User: The target is a serine-tRNA synthetase type 1 N-terminal domain-containing protein from the FCB group: MATKTQIADMLRGRLANVAERGRVLGQALGVRADMAATRRRLRAALADLGEEVHIRLRAGQEQGLAAEVKVRDLQDQVDGLKAELRLQETELRRIMQEGIRRGERPDDGSPLRPDVEGEGGVL

The starting binder is a nanobody: EVQLQASGGGLVQAGGSLRLSCAASRSISGLFSFGWYRQAPGKQRELVASIIPPNRTQYPDSVKGRFAISRDNAENTVYLQMNSLKPEDTAVYYCNTLNNAGRGFWGQGTQVTVSS

Which site are we looking at?

Advisor: A helical surface of the target, where charged Asp34, Arg41, Asp76 and Glu84 lie among Gln77, Leu81 and Leu87. The complexes are models, and every binding outcome is predicted from them rather than measured. Numbering runs sequentially along each chain, without an antibody scheme.

User: What does P54H/R56H do in CDR2?

Advisor: This variant ranks lower than the start, which remains the working design. Neither is placed reliably on the target, so contacts cannot explain the difference.

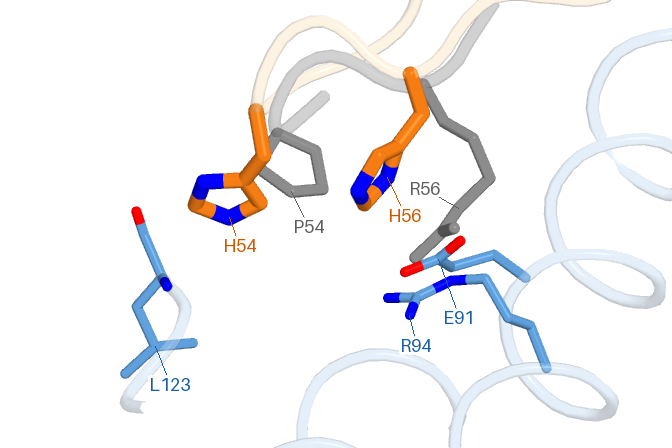
P54H/R56H near target Glu91, Arg94 and Leu123, with the old binder overlaid on the new pose, old side chains gray, new ones orange and target residues blue. In every panel, a dashed line is a polar contact in that particular model; a bond that most other predictions lack is treated as absent in the text.

User: And N100E in CDR3?

Advisor: Predicted affinity is far higher, and this becomes the working design. The binder now adopts a credible pose, with its Glu100 backbone hydrogen-bonding to target Arg41. A negative charge may suit that arginine's surroundings, though no salt bridge appears.

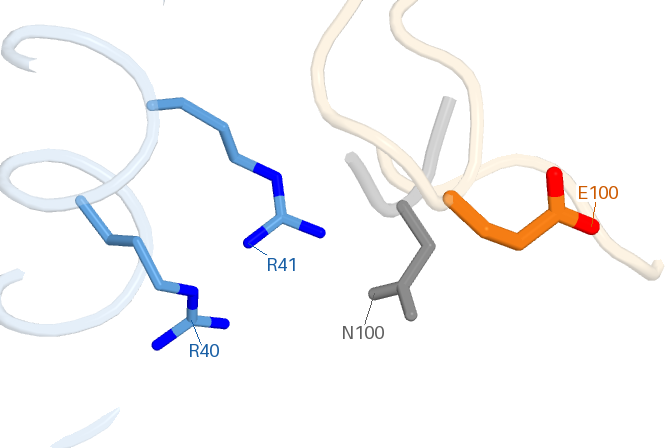
N100E near target Arg40 and Arg41.

User: What about I52N/Q58L in CDR2?

Advisor: The pair is expected to enhance affinity and is carried forward. Binder Asn52 still rests against target Asp34, and its amide adds a hydrogen bond to Glu84. Binder Leu58 meets target Leu87, Gln88 and Glu91 as glutamine does, but with a more hydrophobic surface. Target Arg41 trades binder Phe32 and Glu100 for a bond with Ser33. Neither mutation can be credited alone.

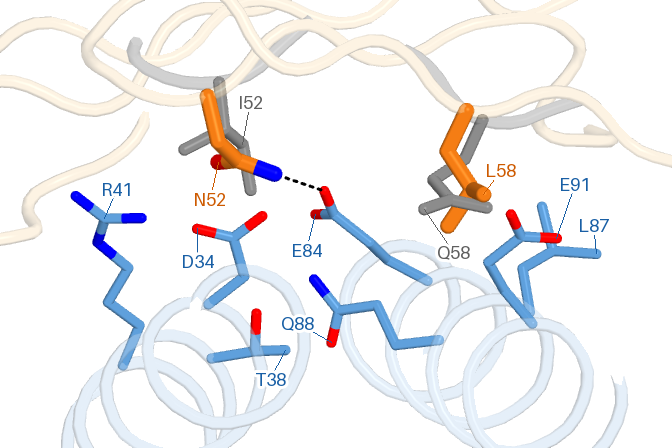
I52N/Q58L with target Asp34, Glu84, Leu87, Gln88 and Glu91.

User: How does N52F fare?

Advisor: It is predicted to bind far more weakly. The ring keeps contact with target Asp34 but cannot hydrogen-bond to Glu84, and binder Ser33 loses its bond to target Arg41. A bulky aromatic probably fits poorly between the two acids.

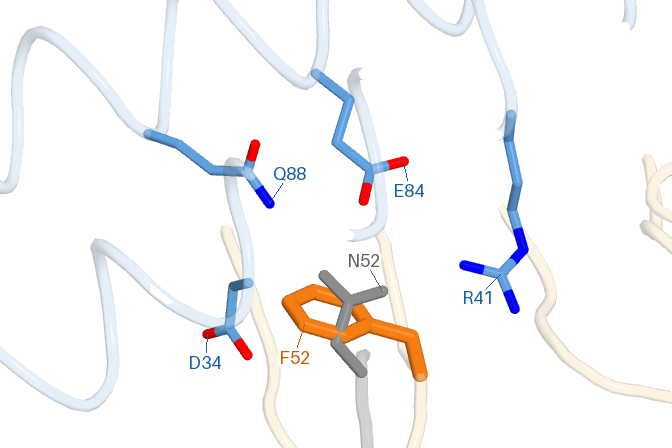
N52F among target Asp34, Arg41, Glu84 and Gln88.

User: And S33T in CDR1?

Advisor: The ranking barely moves, so serine stays. Threonine gives up the bond to target Arg41, and binder Ser50 and Asn52 lose theirs to target Glu84. New contacts may compensate: binder Phe32 leans on target Arg41, and Asn52 bonds to target Asp34.

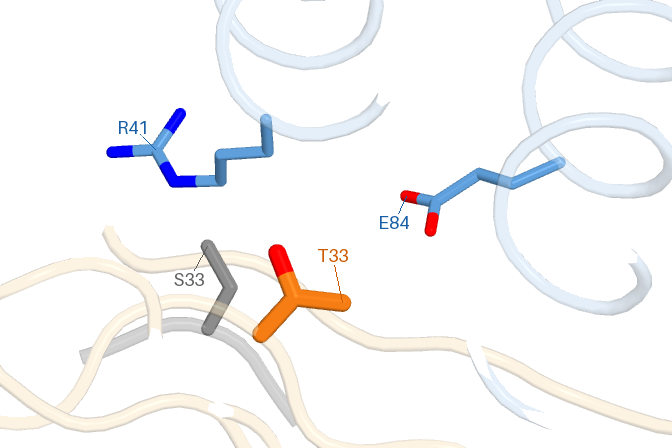
S33T near target Arg41 and Glu84.

User: What about N99G/G104F in CDR3?

Advisor: Predicted affinity is about the same, and neither is kept. Binder Phe104 lies against target Gln77, which glycine only grazes, but binder Asn96 loses its hydrogen bond there. Position 99 stays peripheral.

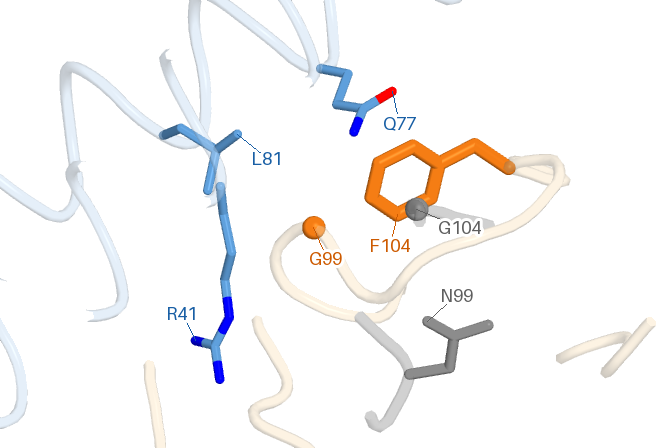
N99G/G104F near target Arg41, Gln77 and Leu81, with the old binder overlaid on the new pose.

User: And G104E?

Advisor: This variant ranks far lower and has no dependable pose. Since phenylalanine is tolerated here alongside N99G, charge seems a likelier cause than size, though no contacts confirm it.

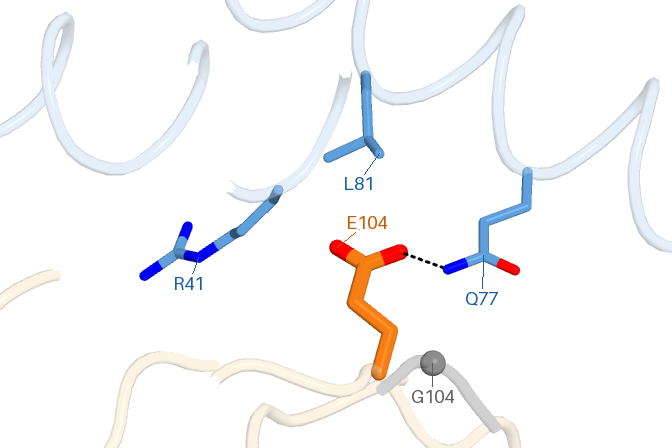
G104E with target Arg41, Gln77 and Leu81.

User: What does L58I/L98K do?

Advisor: It is expected to reduce affinity. Binder Ile58 keeps leucine's partners, while Lys98 lies against target Arg41 and adds Leu81. Binder Asn96 and Trp106 lose their hydrogen bonds to target Gln77 and Asp73. A positive charge beside arginine may be unfavorable, but the mutations are not separated.

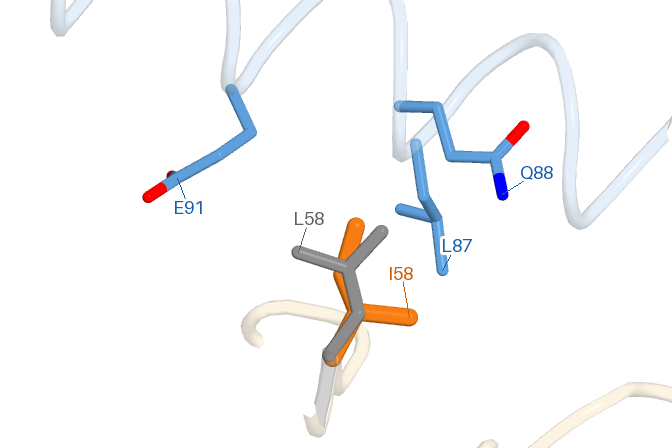
L58I beside target Leu87, Gln88 and Glu91.

User: How about S33G?

Advisor: It ranks about level and is not adopted. Glycine drops the hydrogen bond to target Arg41, while binder Phe32 gains contact with that arginine. The serine hydroxyl again looks dispensable.

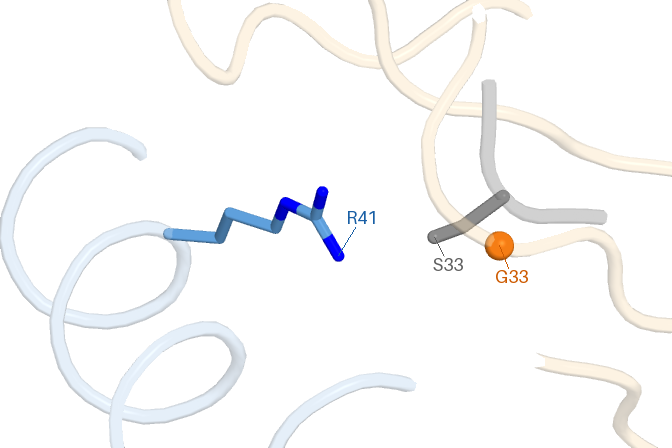
S33G near target Arg41.

User: And N99H?

Advisor: Predicted affinity hardly changes, so the working design stands. Where asparagine only brushes target Arg41, histidine bonds to it through the backbone, with no evident benefit.

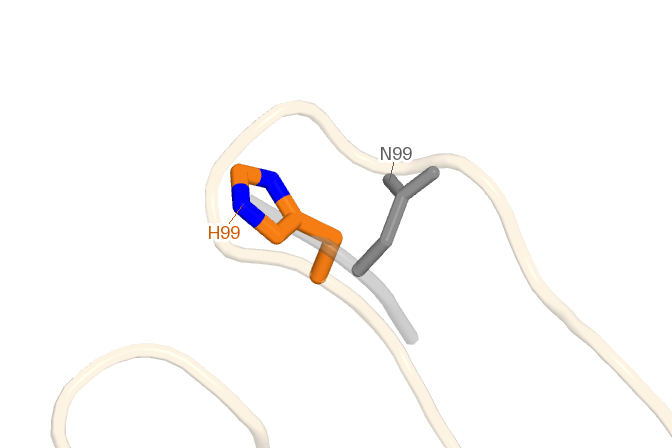
N99H, with no target residue close enough to draw.

User: What happens with L98Q?

Advisor: It is predicted to bind about as tightly, and leucine stays. Glutamine also rests against target Arg41, suggesting that a neutral polar side chain can serve here. Binder Asn96 loses its bond to target Gln77 at little apparent cost.

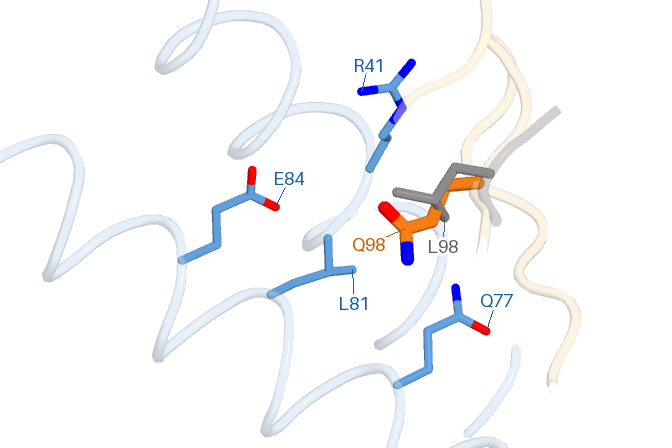
L98Q among target Arg41, Gln77, Leu81 and Glu84.

User: And N99K/F105Y?

Advisor: The ranking is essentially unchanged, and the pair is left behind. The pose shifts, and binder Lys99 gains a salt bridge with target Glu84 and hydrogen bonds to Thr38 and Arg41. Binder Tyr105 has no steady partner, while Ser33 and Asn96 lose their bonds to the target. Gains and losses may cancel.

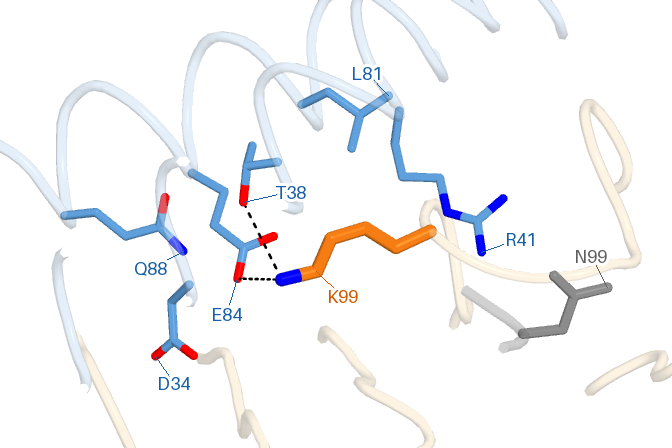
N99K near target Thr38, Arg41, Leu81 and Glu84, with the old binder overlaid on the new pose.

User: What about N52L/L98I?

Advisor: Expected affinity is similar, so neither is retained. Binder Leu52 touches target Asp34 and Glu84 without the hydrogen bond, and Ile98 adds contact with target Leu81, while packing around target Leu87 thins. This suggests that phenylalanine's trouble at binder position 52 is more its shape than the missing bond.

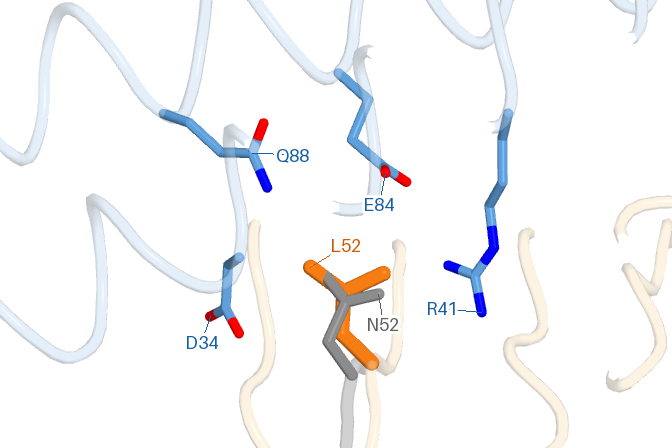
N52L among target Asp34, Arg41, Glu84 and Gln88.

User: How does S33P fare?

Advisor: It is predicted to bind more tightly and joins the working design. Proline gives up serine's bond and only skims target Arg41, but the neighboring binder Phe32 backbone now bonds to that arginine. Binder Leu98 also reaches target Gln77 and Leu81. Since threonine and glycine bring no gain, proline's rigidity may hold the loop in a useful shape.

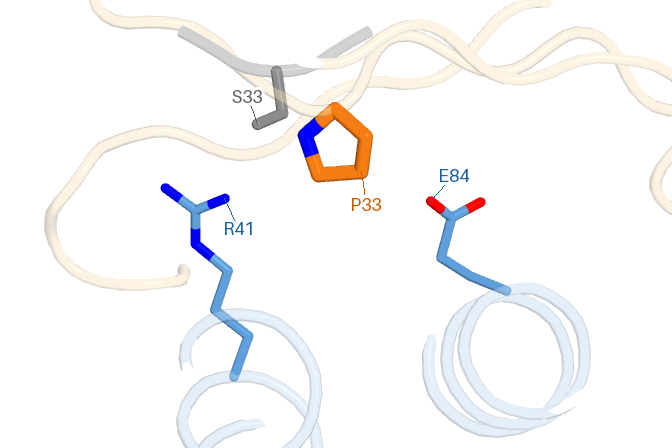
S33P near target Arg41 and Glu84.

User: And N52K/Y59L?

Advisor: Predicted affinity is far lower. Binder Lys52 forms a salt bridge with target Asp34 but lacks the bond to Glu84, and binder Arg56 loses its hold on target Gly30 and Val31. Lysine may displace that arginine, though Y59L, at the fringe of the interface, could also contribute.

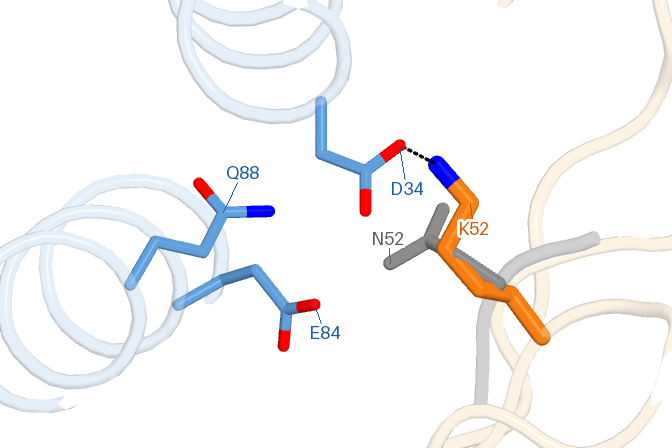
N52K near target Asp34, Glu84 and Gln88.

User: What does S50Y/G102W do?

Advisor: The pair is expected to reduce affinity sharply. Binder Tyr50 keeps serine's bond to target Glu84 and adds Gln88, while Trp102 finds no lasting contact. The bonds from binder Asn52 to target Glu84 and binder Phe32 to target Arg41 disappear. Either large ring might disturb the fit.

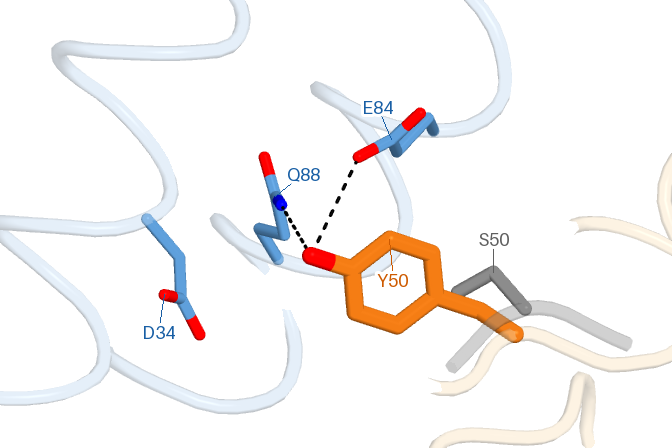
S50Y near target Asp34, Glu84 and Gln88.

User: And R56Q?

Advisor: It ranks lower. The binder's arginine forms a salt bridge with target Asp34, bonds to the backbone of Gly30 and lies against Val31. Shorter, neutral glutamine scarcely reaches this patch, so length and charge both probably matter.

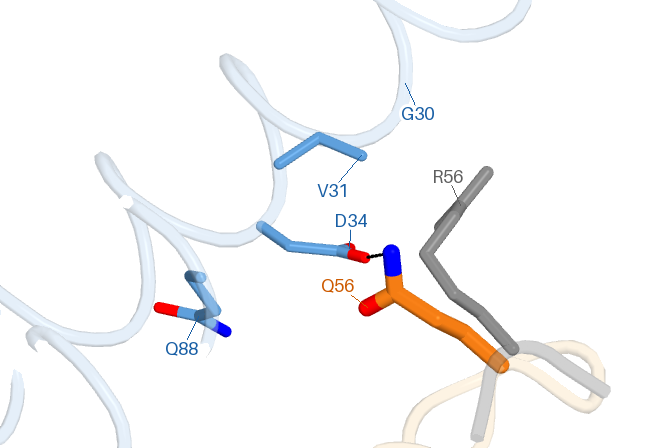
R56Q near target Gly30, Val31 and Asp34.

User: Which design is best overall?

Advisor: The one carrying S33P/I52N/Q58L/N100E, which ranks far higher than the start and has a confidently modeled interface: EVQLQASGGGLVQAGGSLRLSCAASRSISGLFPFGWYRQAPGKQRELVASINPPNRTLYPDSVKGRFAISRDNAENTVYLQMNSLKPEDTAVYYCNTLNEAGRGFWGQGTQVTVSS

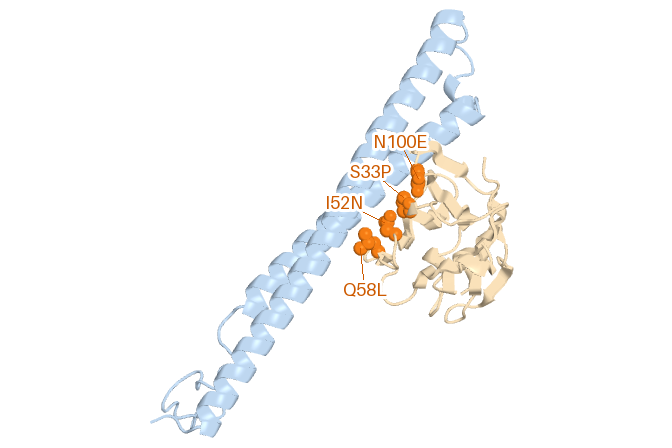
The final complex, with the target pale blue, the binder pale orange and side chains that differ from the start as orange spheres.

User: What does this target want from a binder?

Advisor: In CDR2, the predictions favor a long, positive Arg56 against target Asp34, and modest, neutral side chains such as Ser50 and Asn52 facing target Glu84. Hydrophobic binder Leu47, Leu58 and Pro60 cover target Leu87.

Around target Arg41, they favor backbone hydrogen bonds from binder Phe32 and Asn99, an uncharged packing residue at 98, proline at 33 and glutamate at 100. The framework also contributes, though no variant probes it: Arg45 pairs with target Asp76, while Tyr37 and Trp106 bond to the target backbone at Gly80 and Asp73.

The predictions disfavor phenylalanine at binder position 52, glutamate at 104 and replacing Arg56. Lysine at 52 or 98 and large rings at 50 or 102 are also suspect, though only from paired mutations.